# Tuning an antibody Fv against bacterial ferredoxin

The target is a bacterial ferredoxin, a small iron–sulfur electron carrier.

Target sequence: MRVEADQPKCVASGQCVLAAPDVFDQDDDGIVVVLDDHPEESMHDDVREAAAICPAAAIRLADK

Starting Fv: VH: QVQLVQSGAEVKKPGASVKVSCKASGYTFTSYYINWMRQAPGQGLEWMGWILPSMGYTTYADKFQGRVTFTLDTSISTAYMELSRLRSDDTAVYYCARAPTRAKYPQIDKWGQGTLVTVSS VL: DVVMTQSPLSLPVTLGQPASISCRSSQSIQITTGYSFLHWYLQKPGQSPQLLIYLASNRYWGVPDRFSGSGSGTDFTLKISRVEAEDVGVYYCMQDYFGLGTFGQGTKLEIK

Co-folded model of the target and the binder:
Amino acid sequence: MRVEADQPKCVASGQCVLAAPDVFDQDDDGIVVVLDDHPEESMHDDVREAAAICPAAAIRLADK
Amino acid sequence: QVQLVQSGAEVKKPGASVKVSCKASGYTFTSYYINWMRQAPGQGLEWMGWILPSMGYTTYADKFQGRVTFTLDTSISTAYMELSRLRSDDTAVYYCARAPTRAKYPQIDKWGQGTLVTVSS
Amino acid sequence: DVVMTQSPLSLPVTLGQPASISCRSSQSIQITTGYSFLHWYLQKPGQSPQLLIYLASNRYWGVPDRFSGSGSGTDFTLKISRVEAEDVGVYYCMQDYFGLGTFGQGTKLEIK
């Protein structure tokens, strides 16, 4: 699984960081930053939840 | 001392628009969402949406989509809410409030004093 | 839309006695890591609302420790261990799961 965040669409909601704190963080402006773009399989459910709850749908997930 | 000071009461006719201002002080304006809520007389609170001052992004509750617009003037730390095509059931006290952009911090924590908007024919 | 249902809607309490307010969401507002996006506000007579509890159980700065929040998923409770005269007002739960806010109907607390 590869994780990307669309920075121009990344709304600083904080909820995606709370869903997957090992994969996502926020910069000083509250914009989502990807910490781990190839998370271990044990994190995949948390990452899918974070992508689903992001208000701007700014998080993309790919199988590569 | 964090303050959100709103503009004064307004009386409008049906079909008009109203623009309420919310001037922030005592904190970094661009580090917090501005949320808008309203409360009809004798009724509960209703969430209208938010604006992110750092990026200008907005989210509106479905009920208000197409009638409400949030704007900013960051040079004077002020947010605006404009509601168009007013109806008598838009009579309410309108509140602005801030919420931090960072996770695990308090949510909507500081509110303006409210602005009464009365819509009557 | 997530509907928030409070009970009771009216809560007369004897001064110095405990009070409990329930809030139920129409769907889970909890994420797998355990956070529930549920917050409690008090609106005192003639005032703007003020934050009491955020993320179900965290007291906001300056809120007395007689206030506590609990619950997860869909069922949440605000407790006041000993009601004081200054606690009079309307209590609201509010959720913002998915970044979209919804308030409960409010619970009016009065001293009887």

The site combines nonpolar residues (V11, A12, L18, A19, I53) with polar and acidic ones (Q15, Q26, E49). Target residues have no prefix, while H: and L: mark the binder's heavy and light chains, each numbered sequentially. All structures and binding effects here are predictions, not measurements. Each trial mutates the incumbent, the best design so far.

## Trial 1: L:I31→H + L:Y35→N

Problem: What happens when two CDR-L1 side chains become more polar?

Solution: The pair is predicted to be deleterious and is dropped. Both original residues rest against L18, and L:I31 also meets A19 and E49. Lost nonpolar packing may be responsible, but the mutant cannot be placed reliably enough to tell.

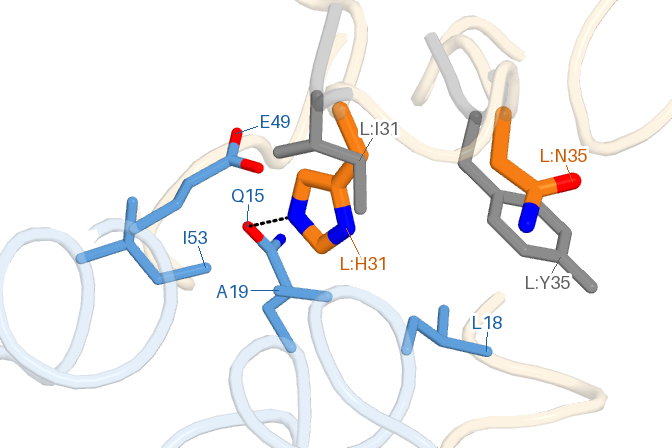
L:I31→H + L:Y35→N near L18, A19 and E49, with old side chains gray, new ones orange and target residues blue. Each close-up shows one of several predicted models, with close polar atoms joined by dashes; the text goes by what most predictions agree on, which may be fewer bonds.

## Trial 2: L:F37→Y + L:F98→Y

Problem: How does adding hydroxyls to rings in CDR-L1 and CDR-L3 affect the design?

Solution: The modelled interaction gets weaker, so the starting design stays. L:F37 lies against Q15 and L18, and L:F98 against A52 and I53. Hydroxyls may be costly to bury there, though the mutant's contacts are too uncertain to say.

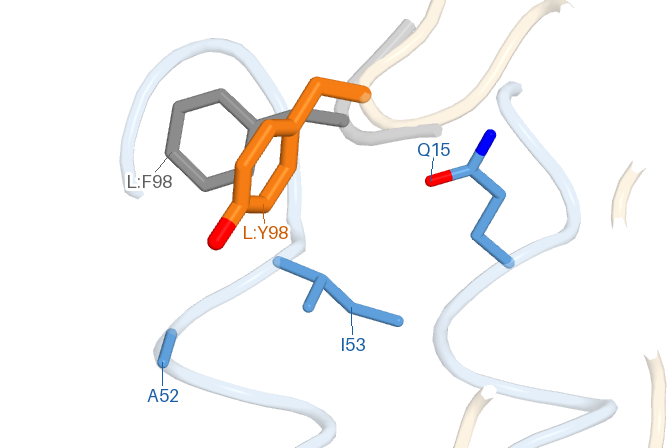
L:F98→Y beside Q15, A52 and I53.

## Trial 3: H:K104→Q

Problem: What follows from removing this CDR-H3 charge?

Solution: The mutation is predicted to be beneficial and is kept. Either side chain touches L18, a nonpolar neighbor that may prefer an uncharged partner. Elsewhere, H:S54 gains contact with D29 and H:M55 with the target's I31, while H:A103 loses its backbone hydrogen bond to Q26.

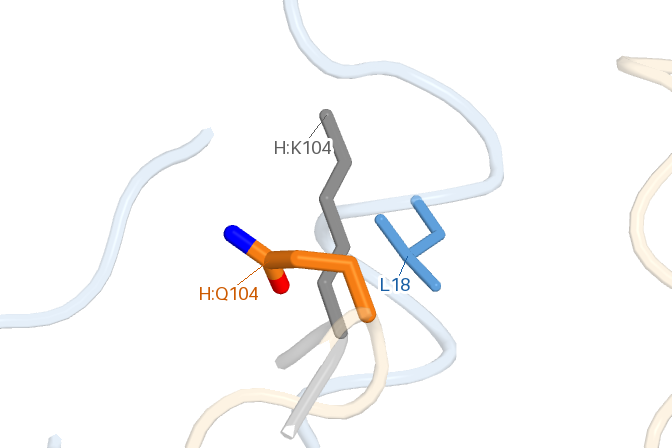
H:K104→Q beside L18.

## Trial 4: L:T32→R

Problem: How does a long, positive side chain fare here in CDR-L1?

Solution: By the model, this design is more likely to bind, and it becomes the incumbent. Arginine gives up threonine's side-chain hydrogen bond to E49, keeps the backbone one, and forms salt bridges with D45 and D46. Complementing this acidic helix probably explains the gain.

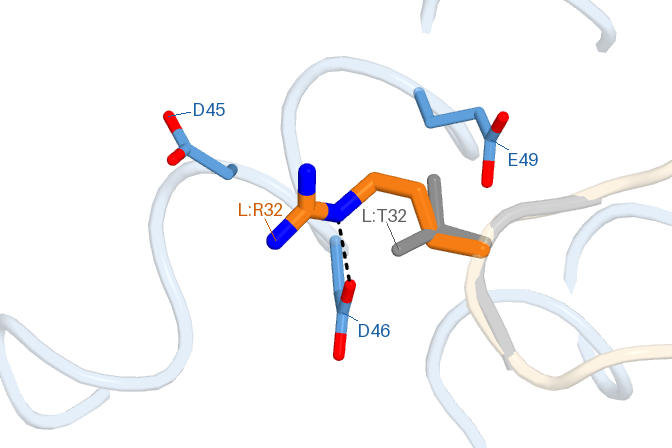
L:T32→R with D45, D46 and E49.

## Trial 5: L:I31→L

Problem: Does moving a side-chain branch in CDR-L1 matter?

Solution: The swap is predicted to be neutral, and the incumbent stands. Leucine covers L18, A19 and E49 as isoleucine does, suggesting that either shape fits.

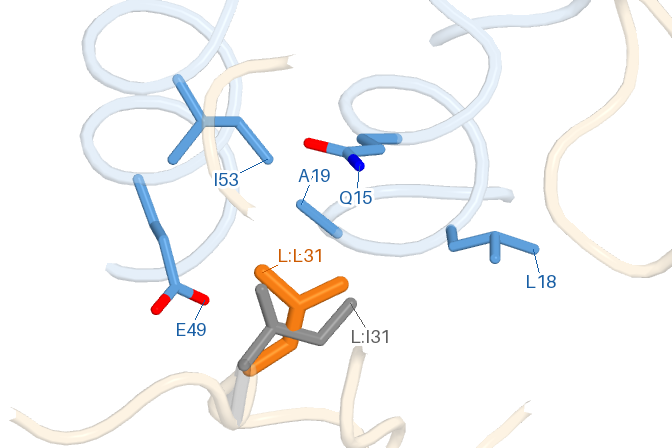
L:I31→L among L18, A19 and E49.

## Trial 6: L:Q30→R + L:Y35→L

Problem: What if CDR-L1 gains a charge and loses a ring?

Solution: The combination is predicted to be harmful and is discarded. Arginine, like glutamine, only grazes E49. Leucine still meets L18, but L:I31 and L:T33 lose contact with A19, and L:T33 loses its hydrogen bond to the L18 backbone. The tyrosine may help position this loop.

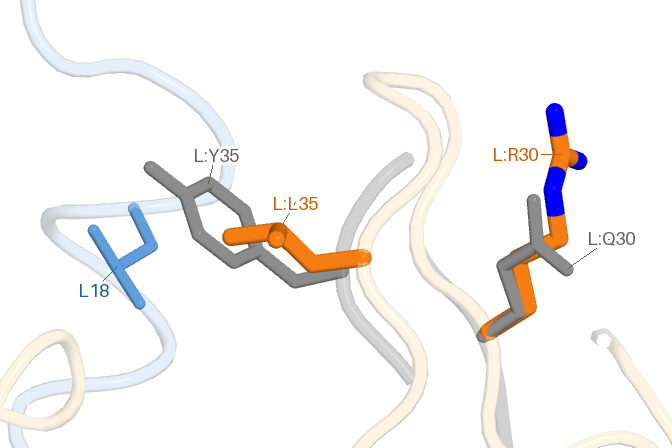
L:Q30→R + L:Y35→L, shown with L18.

## Trial 7: H:R102→L

Problem: What does a nonpolar replacement for this CDR-H3 arginine do?

Solution: The modelled interaction gets much weaker, so arginine stays. Leucine still lies against Q26 but forms neither the salt bridge to D25 nor the hydrogen bond to the Q26 backbone. Packing alone appears insufficient on this polar strand.

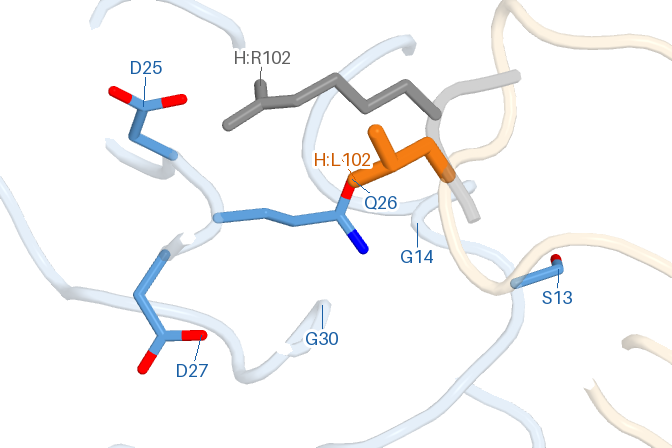
H:R102→L near D25, Q26 and D27.

## Trial 8: H:T30→N + H:T101→N

Problem: How do asparagines compare with threonines in CDR-H1 and CDR-H3?

Solution: Together they are predicted to be harmless, but are not adopted. Neither H:T30 nor its replacement steadily engages the target. H:N101 loses contact with G30 but keeps the hydrogen bond to Q26, which uses the binder's backbone and so may tolerate substitution.

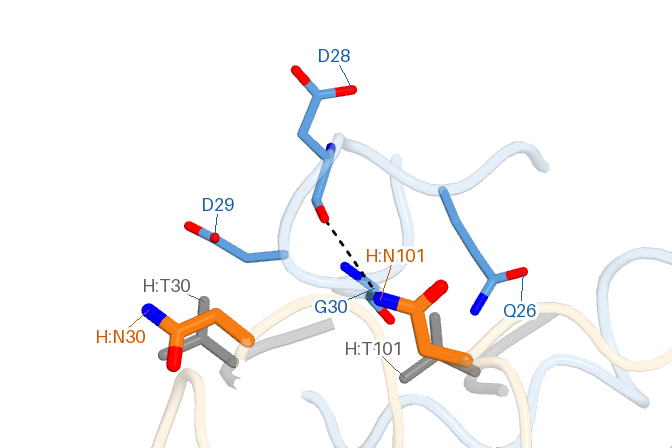
H:T30→N + H:T101→N, shown with Q26, D29 and G30.

## Trial 9: H:Y57→F + H:T101→V

Problem: What comes of removing hydroxyls from CDR-H2 and CDR-H3?

Solution: Binding becomes less likely, by the model, and the incumbent holds. Phenylalanine keeps contact with V11 but loses tyrosine's hydrogen bond to the P8 backbone. Valine retains the backbone bond to Q26 and adds contact with D29. The missing P8 bond is a plausible cause, though neither mutation is tested alone.

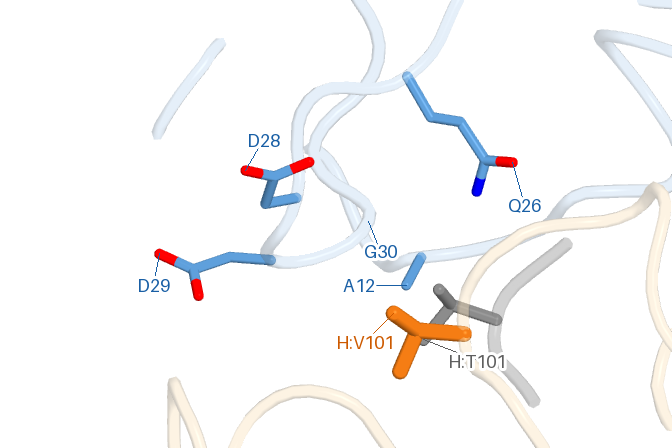
H:T101→V beside Q26, D29 and G30.

## Trial 10: H:M55→R + L:F98→R

Problem: What happens when arginines replace nonpolar residues in CDR-H2 and CDR-L3?

Solution: The pair is predicted to be helpful and is carried forward. H:R55 still touches the target's I31 and adds a hydrogen bond to the Q7 backbone. L:R98 keeps the Q15 and I53 contacts, trading packing against A52 for a hydrogen bond to its backbone. H:Y33 also gains bonds to the V11 and S13 backbones. Either mutation, or both, could be responsible.

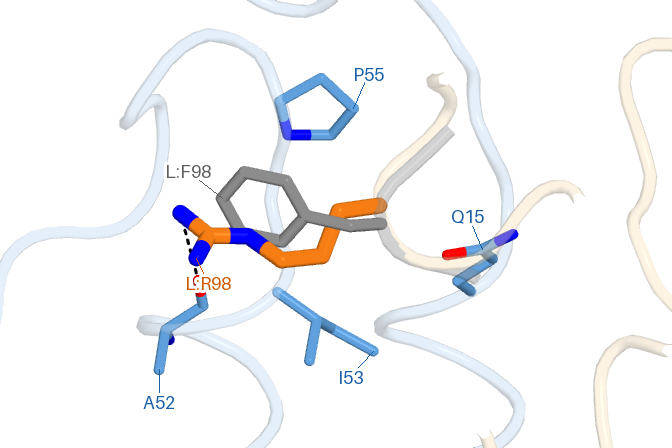
L:F98→R with Q15, A52, I53 and P55.

## Trial 11: L:I31→T + L:R32→T

Problem: How does CDR-L1 fare with threonine at both positions?

Solution: By the model, the mutant is far less likely to bind, and it is set aside. L:T31 no longer reaches L18. L:T32 hydrogen-bonds to D46 and E49, but the D46 salt bridge is gone. Reduced packing and lost charge pairing may both contribute.

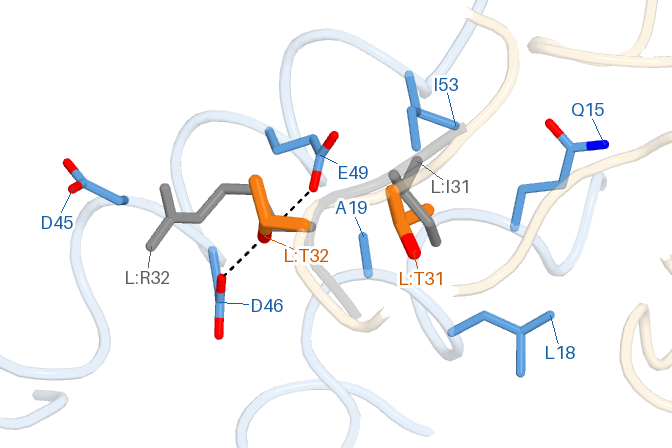
L:I31→T + L:R32→T near L18, D46 and E49.

## Trial 12: L:T33→F + L:Y35→I

Problem: What results from making CDR-L1 more hydrophobic?

Solution: These mutations are predicted to be deleterious and are not kept. Phenylalanine touches A19 and P21 but cannot make threonine's hydrogen bond to the L18 backbone. Isoleucine maintains contact with L18. The added packing apparently fails to offset the lost bond, the lost tyrosine, or both.

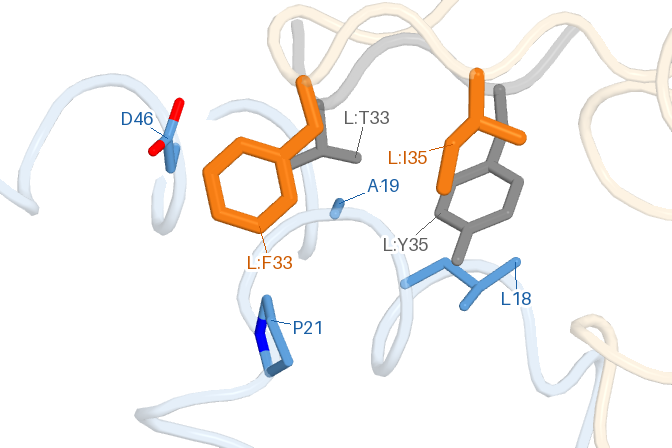
L:T33→F + L:Y35→I beside L18, A19 and P21.

## Trial 13: H:R102→S

Problem: What does a small polar residue do at this CDR-H3 position?

Solution: Serine is predicted to be very harmful, leaving the incumbent in place. Arginine here hydrogen-bonds to the Q26 and D27 backbones, whereas serine hardly reaches Q26. Together with the leucine result, this suggests a need for a long hydrogen-bond donor, probably a positive one.

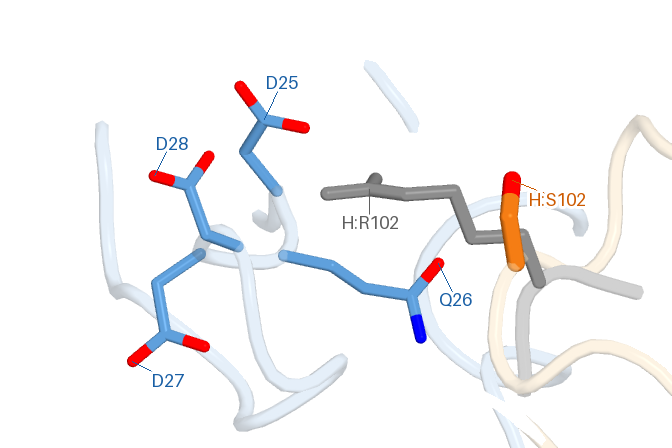
H:R102→S near D25, Q26 and D27.

## Trial 14: H:S54→Y + L:F37→L

Problem: What if CDR-H2 gains a ring while CDR-L1 loses one?

Solution: The modelled interaction weakens, and neither mutation is retained. Tyrosine settles against the target's D29 and I31, where serine only brushes D29. Leucine keeps Q15 but loses L18. That loss may outweigh the new contacts, although the two effects cannot be separated.

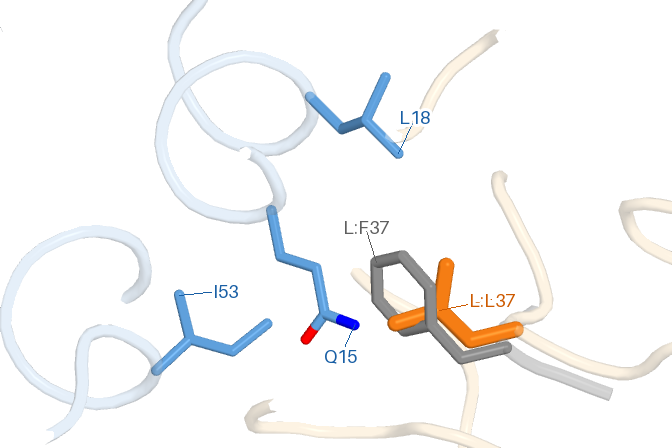
L:F37→L with Q15, L18 and I53.

## Trial 15: L:Y35→D

Problem: How does an acidic residue compare with this CDR-L1 tyrosine?

Solution: Aspartate is predicted to be deleterious, so tyrosine remains. Contact with L18 persists, but L:T33 loses its hold on A19 and the L18 backbone. Every trial replacing L:Y35 fares worse, consistent with the ring supporting the loop, though only this one isolates the position.

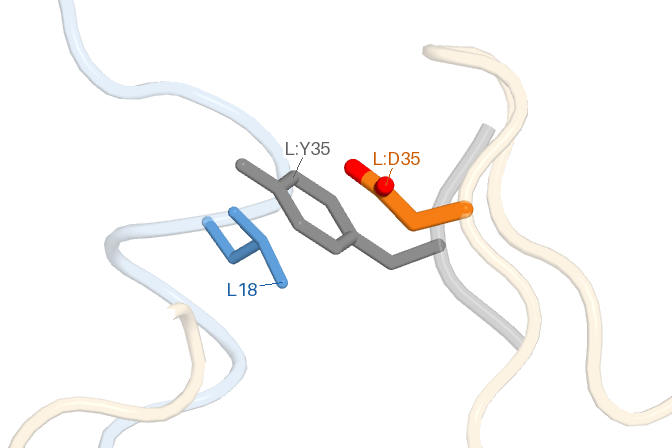
L:Y35→D beside L18.

## What the target wants

The best design carries H:M55→R + H:K104→Q + L:T32→R + L:F98→R. By the model, it is far more likely to bind than the start, with moderate confidence in its interface.

Final Fv: VH: QVQLVQSGAEVKKPGASVKVSCKASGYTFTSYYINWMRQAPGQGLEWMGWILPSRGYTTYADKFQGRVTFTLDTSISTAYMELSRLRSDDTAVYYCARAPTRAQYPQIDKWGQGTLVTVSS VL: DVVMTQSPLSLPVTLGQPASISCRSSQSIQIRTGYSFLHWYLQKPGQSPQLLIYLASNRYWGVPDRFSGSGSGTDFTLKISRVEAEDVGVYYCMQDYRGLGTFGQGTKLEIK

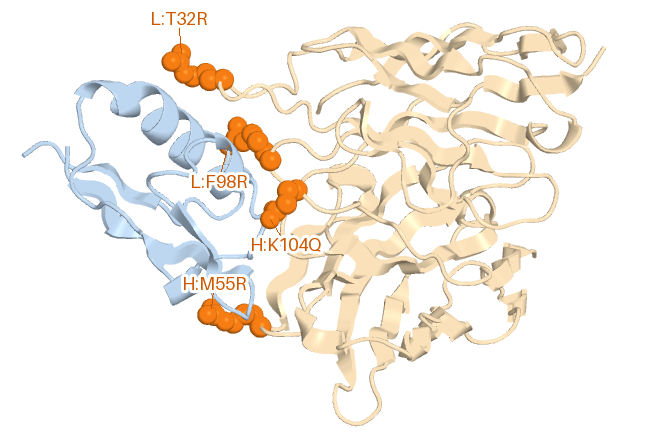
The final complex, with the target pale blue, the binder pale orange and the mutated side chains as orange spheres.

The predictions favor arginines at H:102, facing D25–D27, and L:32, facing D45 and D46. Arginines at H:55 and L:98, which reach the target's backbone, are favored as a pair. Positive charge is not preferred everywhere: glutamine beats lysine at H:104.

Around L18 and A19, the predictions favor isoleucine or leucine at L:31, the rings of L:Y35 and L:F37, and the hydroxyl of L:T33. Along P8–S13, H:Y33 and H:Y57 supply modelled hydrogen bonds to the backbone, while H:W50 and H:L52 cover V11.

The predictions argue against replacing H:R102 or L:Y35 and, less certainly because the mutations come in pairs, against polar residues at L:31 or removing hydroxyls that bond to the target's backbone.